The target is Galectin-7: MSATHHKTPLPQGVRLGTVMRIRGVVPDQAGRFHVNLLCGEEQEADAALHFNPRLDTSEVVFNTKQQGKWGREERGTGIPFQRGQPFEVLIITTEEGFKTVIGDDEYLHFHHRMPSSNVRSVEVGGDVQLHSVKIF

The starting antibody Fv, with heavy (H:) and light (L:) chains each numbered sequentially, is: VH: EVQLVQSGAEVKKPGESLKISCKGSGYTIKLSKIGWVRQMPGKGLEWMGLIDLGDSKTEYSPSFQGQVTISADKSITTAYLQWSSLKASDTAMYYCARSLIYLLAFANSWGQGTLVTVSS VL: DIVMTQTPLSSPVTLGQPASISCRSSQSLEKNLDVLLLSWLQQRPGQPPRLLIYETDERASGVPDRFSGSGAGTDFTLKISRVEAEDVGVYYCMQSAHKPYTFGGGTKVEIK

A model of the two together, with the target as the first chain:
């Protein structure tokens, strides 16, 4: 299967309380997928958040990417994704960071490392069957 | 699975106070809103207001502001609707309904309803 | 307050035939550019309301695919492609785009 790549523009960026909802299914053979909050249109755009569920290693990695370089990895506790199963992720913009909510549970609150006002798009890629991306 | 169980039917006289409950299970309290909906006999649905279980803030429809009090006890996952002085016109079925705090769709889970009858 | 007007008030339908229910809002429900916060509820006789459709066209969990929603701006429609006996009841539209949240007056679906 070809890897998914989808980008949703946010021309006005995000504000406090902005919710990004991602729905999809983890494929039966999934390795990993990601959701990026990108700060530009270019291929090497900074990522204010890289949210990376890894089914192959049973972990979820959070990071930033600035000027082509990854920052320090943060990891949540447990992996709230299962191959072959649907999921819903909410990424909520708070004053302190990006809060992730998965399956009605708070998973991790990723502290801001760069201004959230720089975010210009939501990108979803990797081993995921994407159903929708909605911004509220 | 989210479940909302409401307190039983009530028969009251005008002027009496009343507090009915909506006990929830299967949901994350700090990510939930509990709303209250009135259905008068033979009539449609009316939104009364809600409580955000994350911060305990309430919002009321202007038609119900000052007429009822919405509250919650988060330690037992229970929301309440209360009147200080019931009127005969308060006779109705009352439903609670739950929504996620960040979702914009209201009422994805409903309680079974509490019939309140106010008569002399 | 936003007034939600449903038509028809009553919809008698032969089993297996389609039904269509209209809901019109007094103001546009376009609060967010991509999302219209219009829901459809079903209330079977003697039962609490049940969410059928949210965000105009999203089916709630466990809702059969014979139910579909559509709409834009101020005009919204619930369709039942083939009415079954269990579909008897009152259907309400509800907007949650603007406070206070408001419901339509209801449409009674019944078998003729």

All structures here are computer-generated, and the effects on binding are predicted from them rather than measured.

What does H:L100R, in CDR-H3, do to the starting design?

Predicted binding is much stronger, and the replacement is kept. H:Leu100 only rests against the target's Asp104. Arginine forms salt bridges with target Glu88 and Asp104 and hydrogen-bonds to the Gly103 backbone. Pairing with this acidic patch probably outweighs the repulsion from target Arg23 nearby.

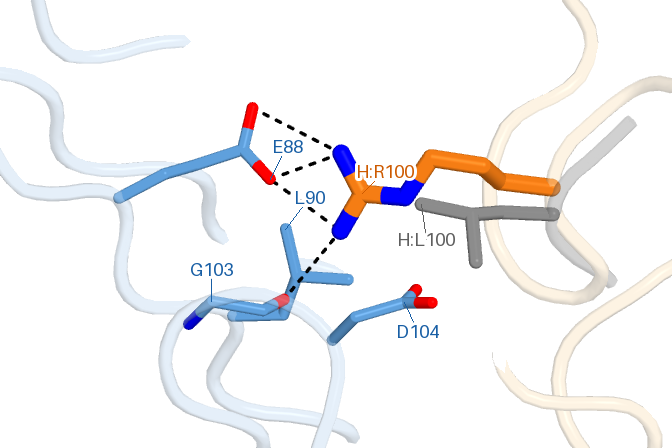
H:L100R, with the old side chain in gray, the new one in orange, and target Glu88, Leu90, Gly103 and Asp104 in blue. The close-ups each come from a single predicted structure, whose polar contacts are dashed; only those that persist from model to model count as bonds in the text.

How does adding H:L103F/L:Y54F turn out?

This design is predicted to bind far worse and is dropped. H:Leu103 touches target Leu90 and Phe136, whereas phenylalanine keeps only Phe136. Removing the hydroxyl of framework residue L:Tyr54 also removes its hydrogen bond to target Arg23. Either loss could be responsible.

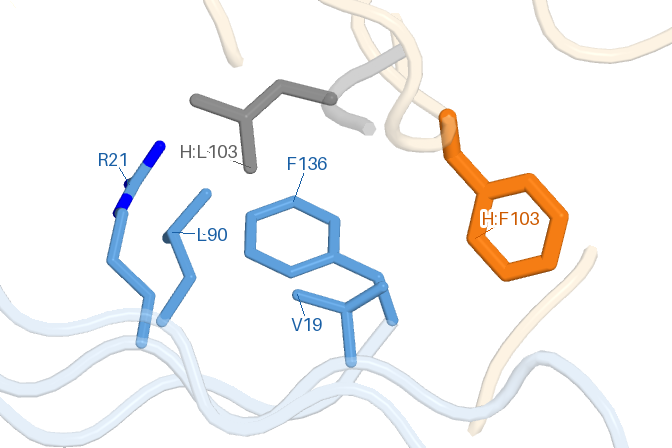
H:L103F beside target Val19, Arg21, Leu90 and Phe136.

What about H:Y27H/H:Y102V?

The pair is expected to hurt greatly, so both tyrosines stay. CDR-H1 position 27 hardly reaches the target with either side chain. H:Tyr102, however, lies against target Leu90 and Ile92 and hydrogen-bonds to Lys99, while the short valine contacts only Val19. H:Leu103 also loses target Phe136. Position 102 is the likelier cause, though it is not tested alone.

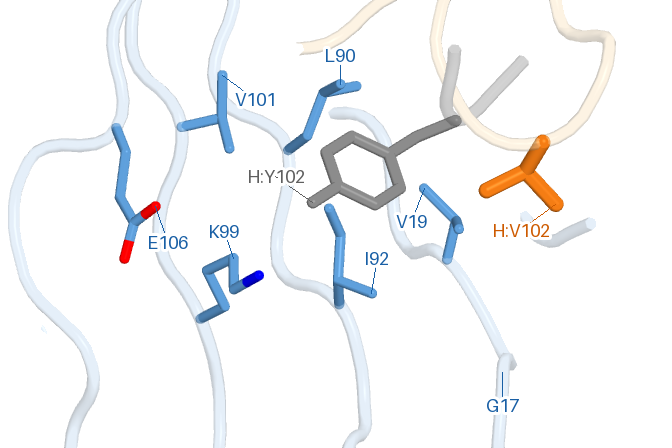
H:Y102V among target residues including Val19, Leu90, Ile92 and Lys99.

What happens with L:N32Y, in CDR-L1?

It is predicted to bind better, making this the best design so far. L:Asn32 contacts only target Phe136, with a hydrogen bond to its backbone. Tyrosine spreads across target Leu10, Gln12, Ile135 and Phe136 and hydrogen-bonds to the backbones of Gln12 and Gly13. That wider reach plausibly explains the gain.

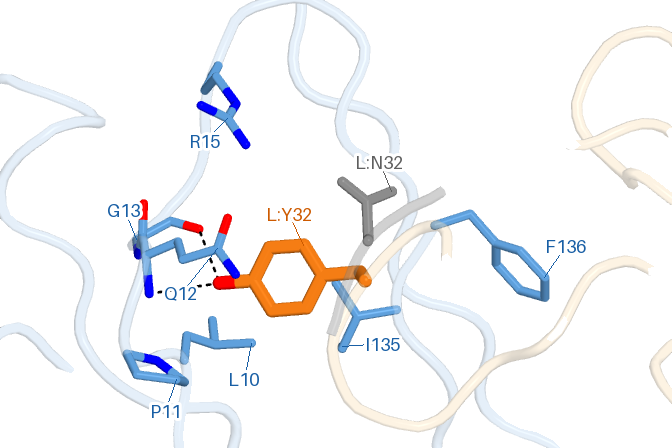
L:N32Y with target Leu10, Gln12, Gly13, Ile135 and Phe136.

And the neighbouring replacement, L:K31Y?

Predicted binding is weaker, and lysine stays. Both side chains sit against target Phe136, so the ring finds no new partner. Meanwhile L:Tyr32 loses its hydrogen bond to the target's Gln12 backbone, suggesting that the loop is disturbed.

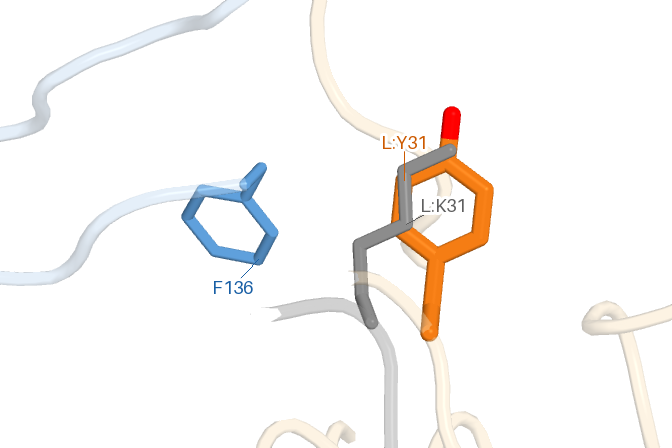
L:K31Y next to target Phe136.

How does H:L104P/L:V35I fare?

The pair is expected to help, and both replacements are carried forward. H:Leu104 only grazes target Phe136, whereas proline settles against it. L:Ile35 keeps valine's contacts with target Lys134 and Phe136, and L:Leu33 gains a backbone-to-backbone hydrogen bond with target Ile135. In exchange, H:Arg100 loses its bridge to target Asp104, and L:Tyr32 retains only Phe136. A closer fit around the target's C-terminal strand may explain the result, but neither replacement can be credited alone.

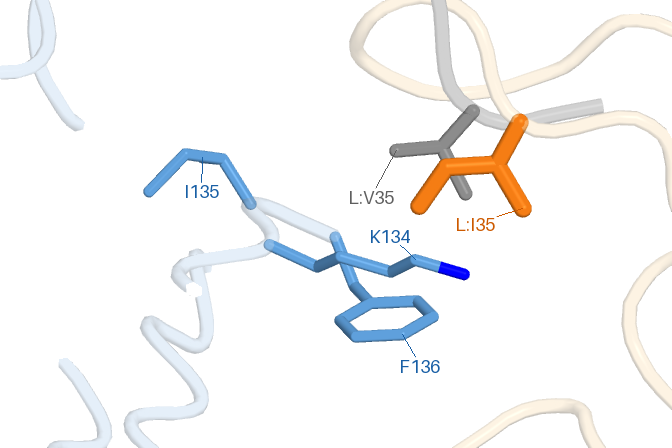
L:V35I beside target Lys134, Ile135 and Phe136.

What comes of L:Y32F/L:E58W?

Predicted binding is far weaker, and the pair is discarded. The model cannot place this design reliably, so its contacts offer no explanation. In the best design so far, L:Glu58 of CDR-L2 forms salt bridges with target Arg23 and Lys134, which tryptophan could not reproduce.

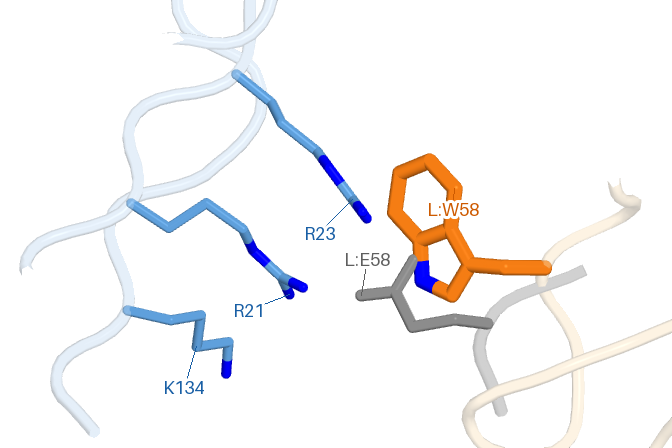
L:E58W with target Arg21, Arg23 and Lys134.

What does L:Y32E do?

It is expected to hurt and is not kept. Glutamate trades tyrosine's contact with target Phe136 for a salt bridge to Arg15. L:Leu33 now touches Phe136 but loses its backbone bond to target Ile135. The new charge pair apparently fails to repay those losses.

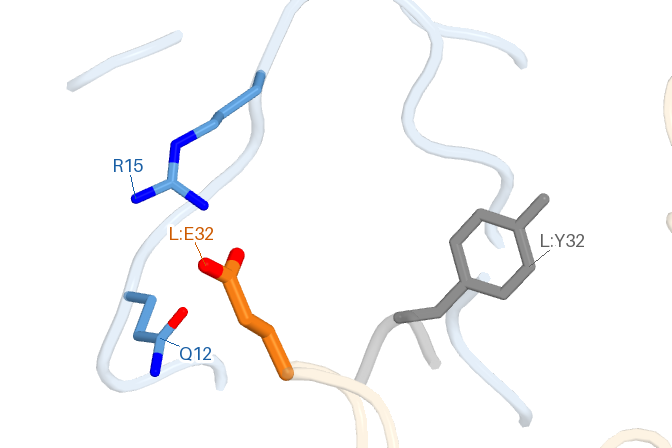
L:Y32E near target Gln12 and Arg15, with the old binder laid onto the new pose.

What if L:E58R reverses the charge in CDR-L2?

The design is predicted to bind much worse, so glutamate remains. Its salt bridges give way to a positive charge close to target Arg21, Arg23 and Lys134. Arginine still touches Lys134, but repulsion probably dominates. L:Leu33 also loses its packing and backbone bond with target Ile135.

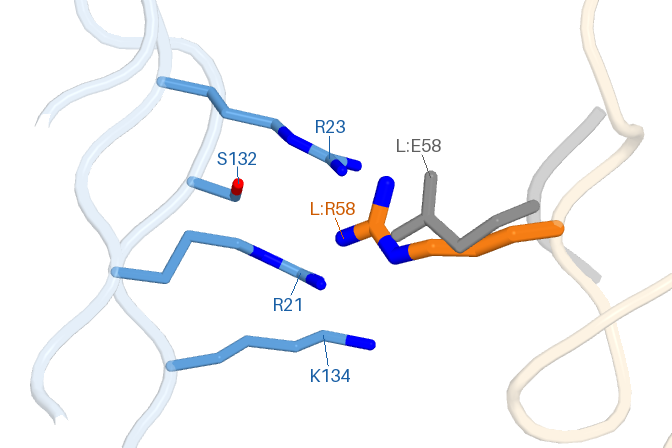
L:E58R among target Arg21, Arg23, Ser132 and Lys134.

How does H:T28K, in CDR-H1, compare?

Predicted binding is about the same, and threonine stays. H:Thr28 hydrogen-bonds to target Asp104 and Asp105, while lysine makes a salt bridge with Asp105 instead. This looks like an even exchange of polar contacts.

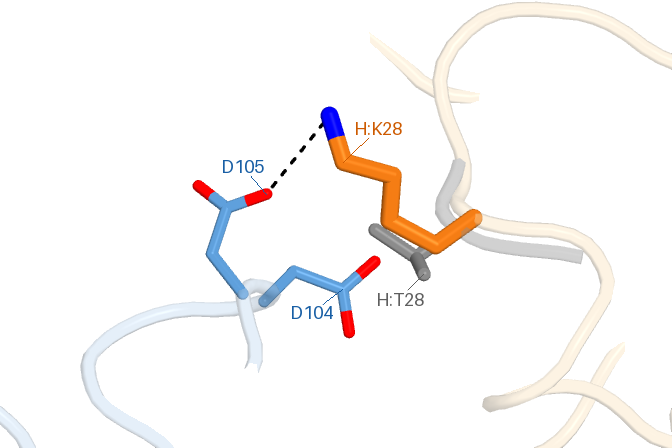
H:T28K beside target Asp104 and Asp105.

What is the effect of H:R100F/L:Y32V?

This design is predicted to bind worse and is set aside. H:Phe100 leans on target Leu90 but cannot replace arginine's salt bridge to Glu88 or hydrogen bond to Gly103. L:Val32 still meets target Phe136, yet L:Leu33 lets go of Ile135, and H:Leu31 of Asp105. Both replacements may contribute.

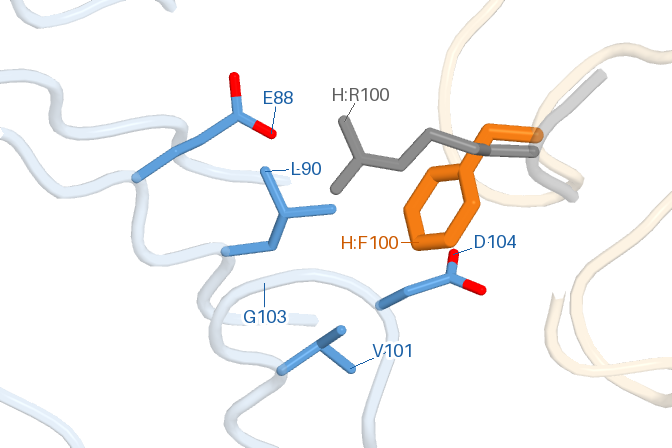
H:R100F with target Glu88, Leu90, Gly103 and Asp104.

Where does H:L103I/L:Y32K lead?

It leads to weaker predicted binding, and neither replacement is kept. H:Ile103 retains leucine's contacts with target Leu90 and Phe136 but not Arg21. L:Lys32 leaves Phe136 without finding a lasting partner, and the backbone bond between L:Leu33 and target Ile135 disappears. This design alone cannot separate the two effects.

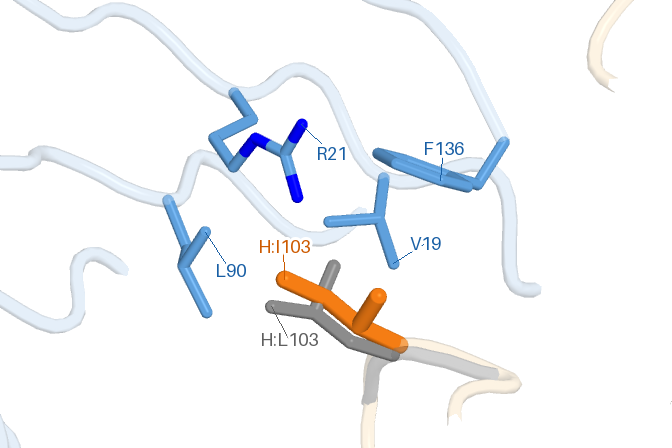
H:L103I near target Val19, Arg21, Leu90 and Phe136.

What happens with L:Y32E/L:Y54G?

Together they are expected to hurt, so the best design so far stands. L:Glu32 again swaps target Phe136 for Arg15, and glycine gives up the hydrogen bond to Arg23. L:Leu33 loses its bond to target Ile135, and L:Asp57 takes over from L:Glu55 in bridging to target Lys134. New contacts from L:Leu37 to target Phe136 and L:Glu58 to target Ser132 seem insufficient to compensate.

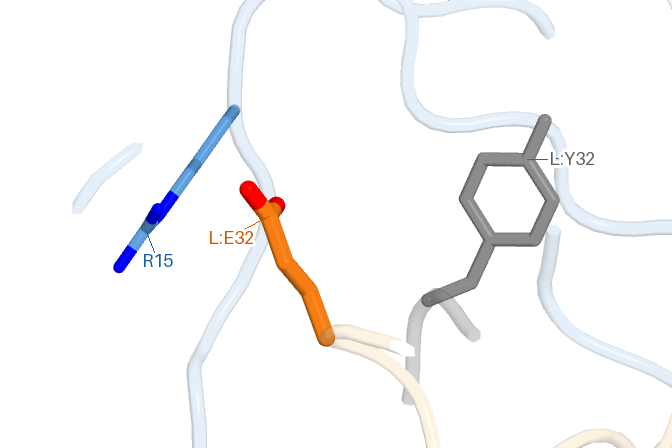
L:Y32E and target Arg15, with the old binder superimposed on the new pose.

And L:Y32K by itself?

Predicted binding is weaker, so tyrosine stays. Lysine again has no stable hold where tyrosine meets target Phe136, and L:Leu33 loses its backbone bond to target Ile135. These losses therefore do not require H:L103I, whose own effect remains unknown.

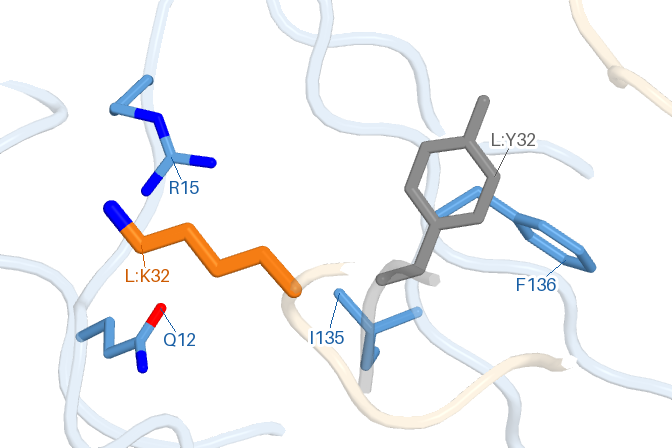
L:Y32K with target Gln12, Arg15, Ile135 and Phe136.

What does H:T28S do?

It is expected to make little difference and is not adopted. Serine gives up threonine's hydrogen bonds to target Asp104 and Asp105 and merely brushes Asp104. H:Arg100 regains its salt bridge to that aspartate, which may offset the loss.

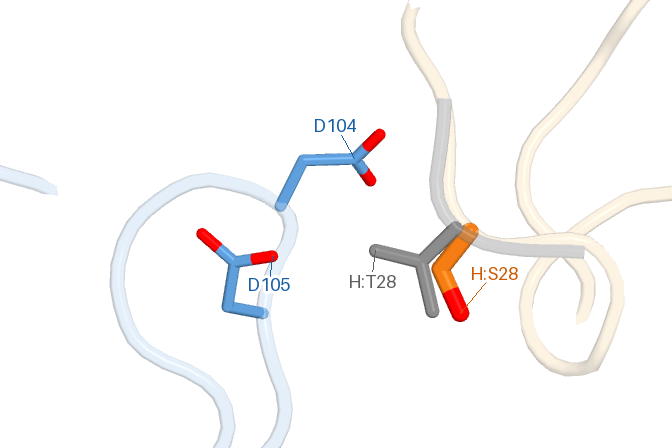
H:T28S next to target Asp104 and Asp105.

How does H:L103E turn out?

It is predicted to bind worse, and leucine remains. H:Leu103 nestles against target Arg21, Leu90 and Phe136. Glutamate instead forms a salt bridge with Arg21 but sits near the target's negative Glu88, and L:Leu33 loses its bond to target Ile135. Lost packing and repulsion probably outweigh the bridge.

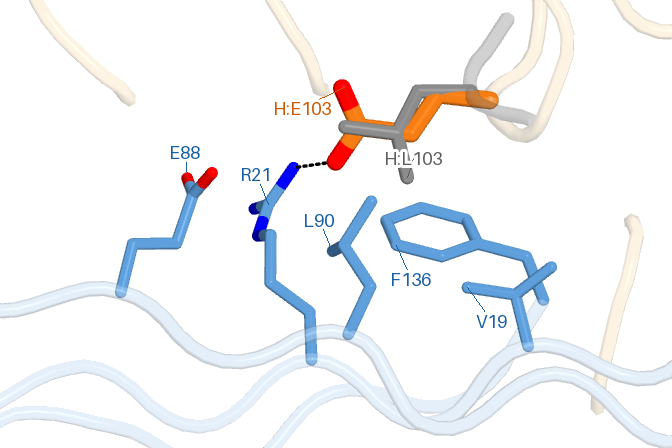
H:L103E among target Arg21, Glu88, Leu90 and Phe136.

Which design is best overall?

The one carrying H:L100R/H:L104P/L:N32Y/L:V35I is predicted to bind far better than the start, with a confidently modelled interface. Its sequence is: VH: EVQLVQSGAEVKKPGESLKISCKGSGYTIKLSKIGWVRQMPGKGLEWMGLIDLGDSKTEYSPSFQGQVTISADKSITTAYLQWSSLKASDTAMYYCARSRIYLPAFANSWGQGTLVTVSS VL: DIVMTQTPLSSPVTLGQPASISCRSSQSLEKYLDILLLSWLQQRPGQPPRLLIYETDERASGVPDRFSGSGAGTDFTLKISRVEAEDVGVYYCMQSAHKPYTFGGGTKVEIK

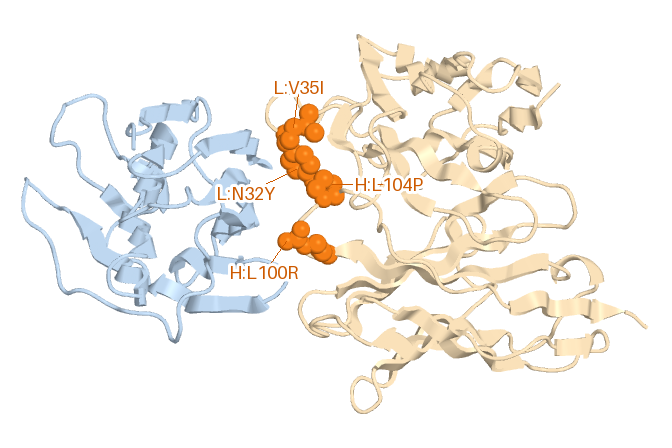
The whole final complex, with Galectin-7 in pale blue, the binder in pale orange, and side chains that differ from the start as orange spheres.

What does this target want from a binder?

The predictions favor complementary charges on two patches. The acidic one suits H:Arg100 at target Glu88, supported by H:Arg98 at Asp104 and H:Lys30 at Glu106. Nearby, H:Thr28 tolerates lysine or serine. The target's basic patch of Arg21, Arg23 and Lys134 suits L:Glu55 and L:Glu58, with a hydrogen bond from L:Tyr54.

On the target's nonpolar surface, they favor H:Tyr102 against Ile92 and Val101, with a hydrogen bond to Lys99, and H:Leu103 against Leu90 and Phe136. H:Pro104, L:Tyr32 and L:Ile35 also surround Phe136, while L:Leu33 bonds to the backbone of Ile135, a link missing from many designs predicted to bind worse. The preferences at H:102, H:104, L:35 and L:54 rest on paired replacements and are less certain.

The predictions argue against a positive charge at L:58, a charged residue at L:32, an acid at H:103 and tyrosine at L:31. They favor keeping the packing around target Phe136 over trading it for a new salt bridge.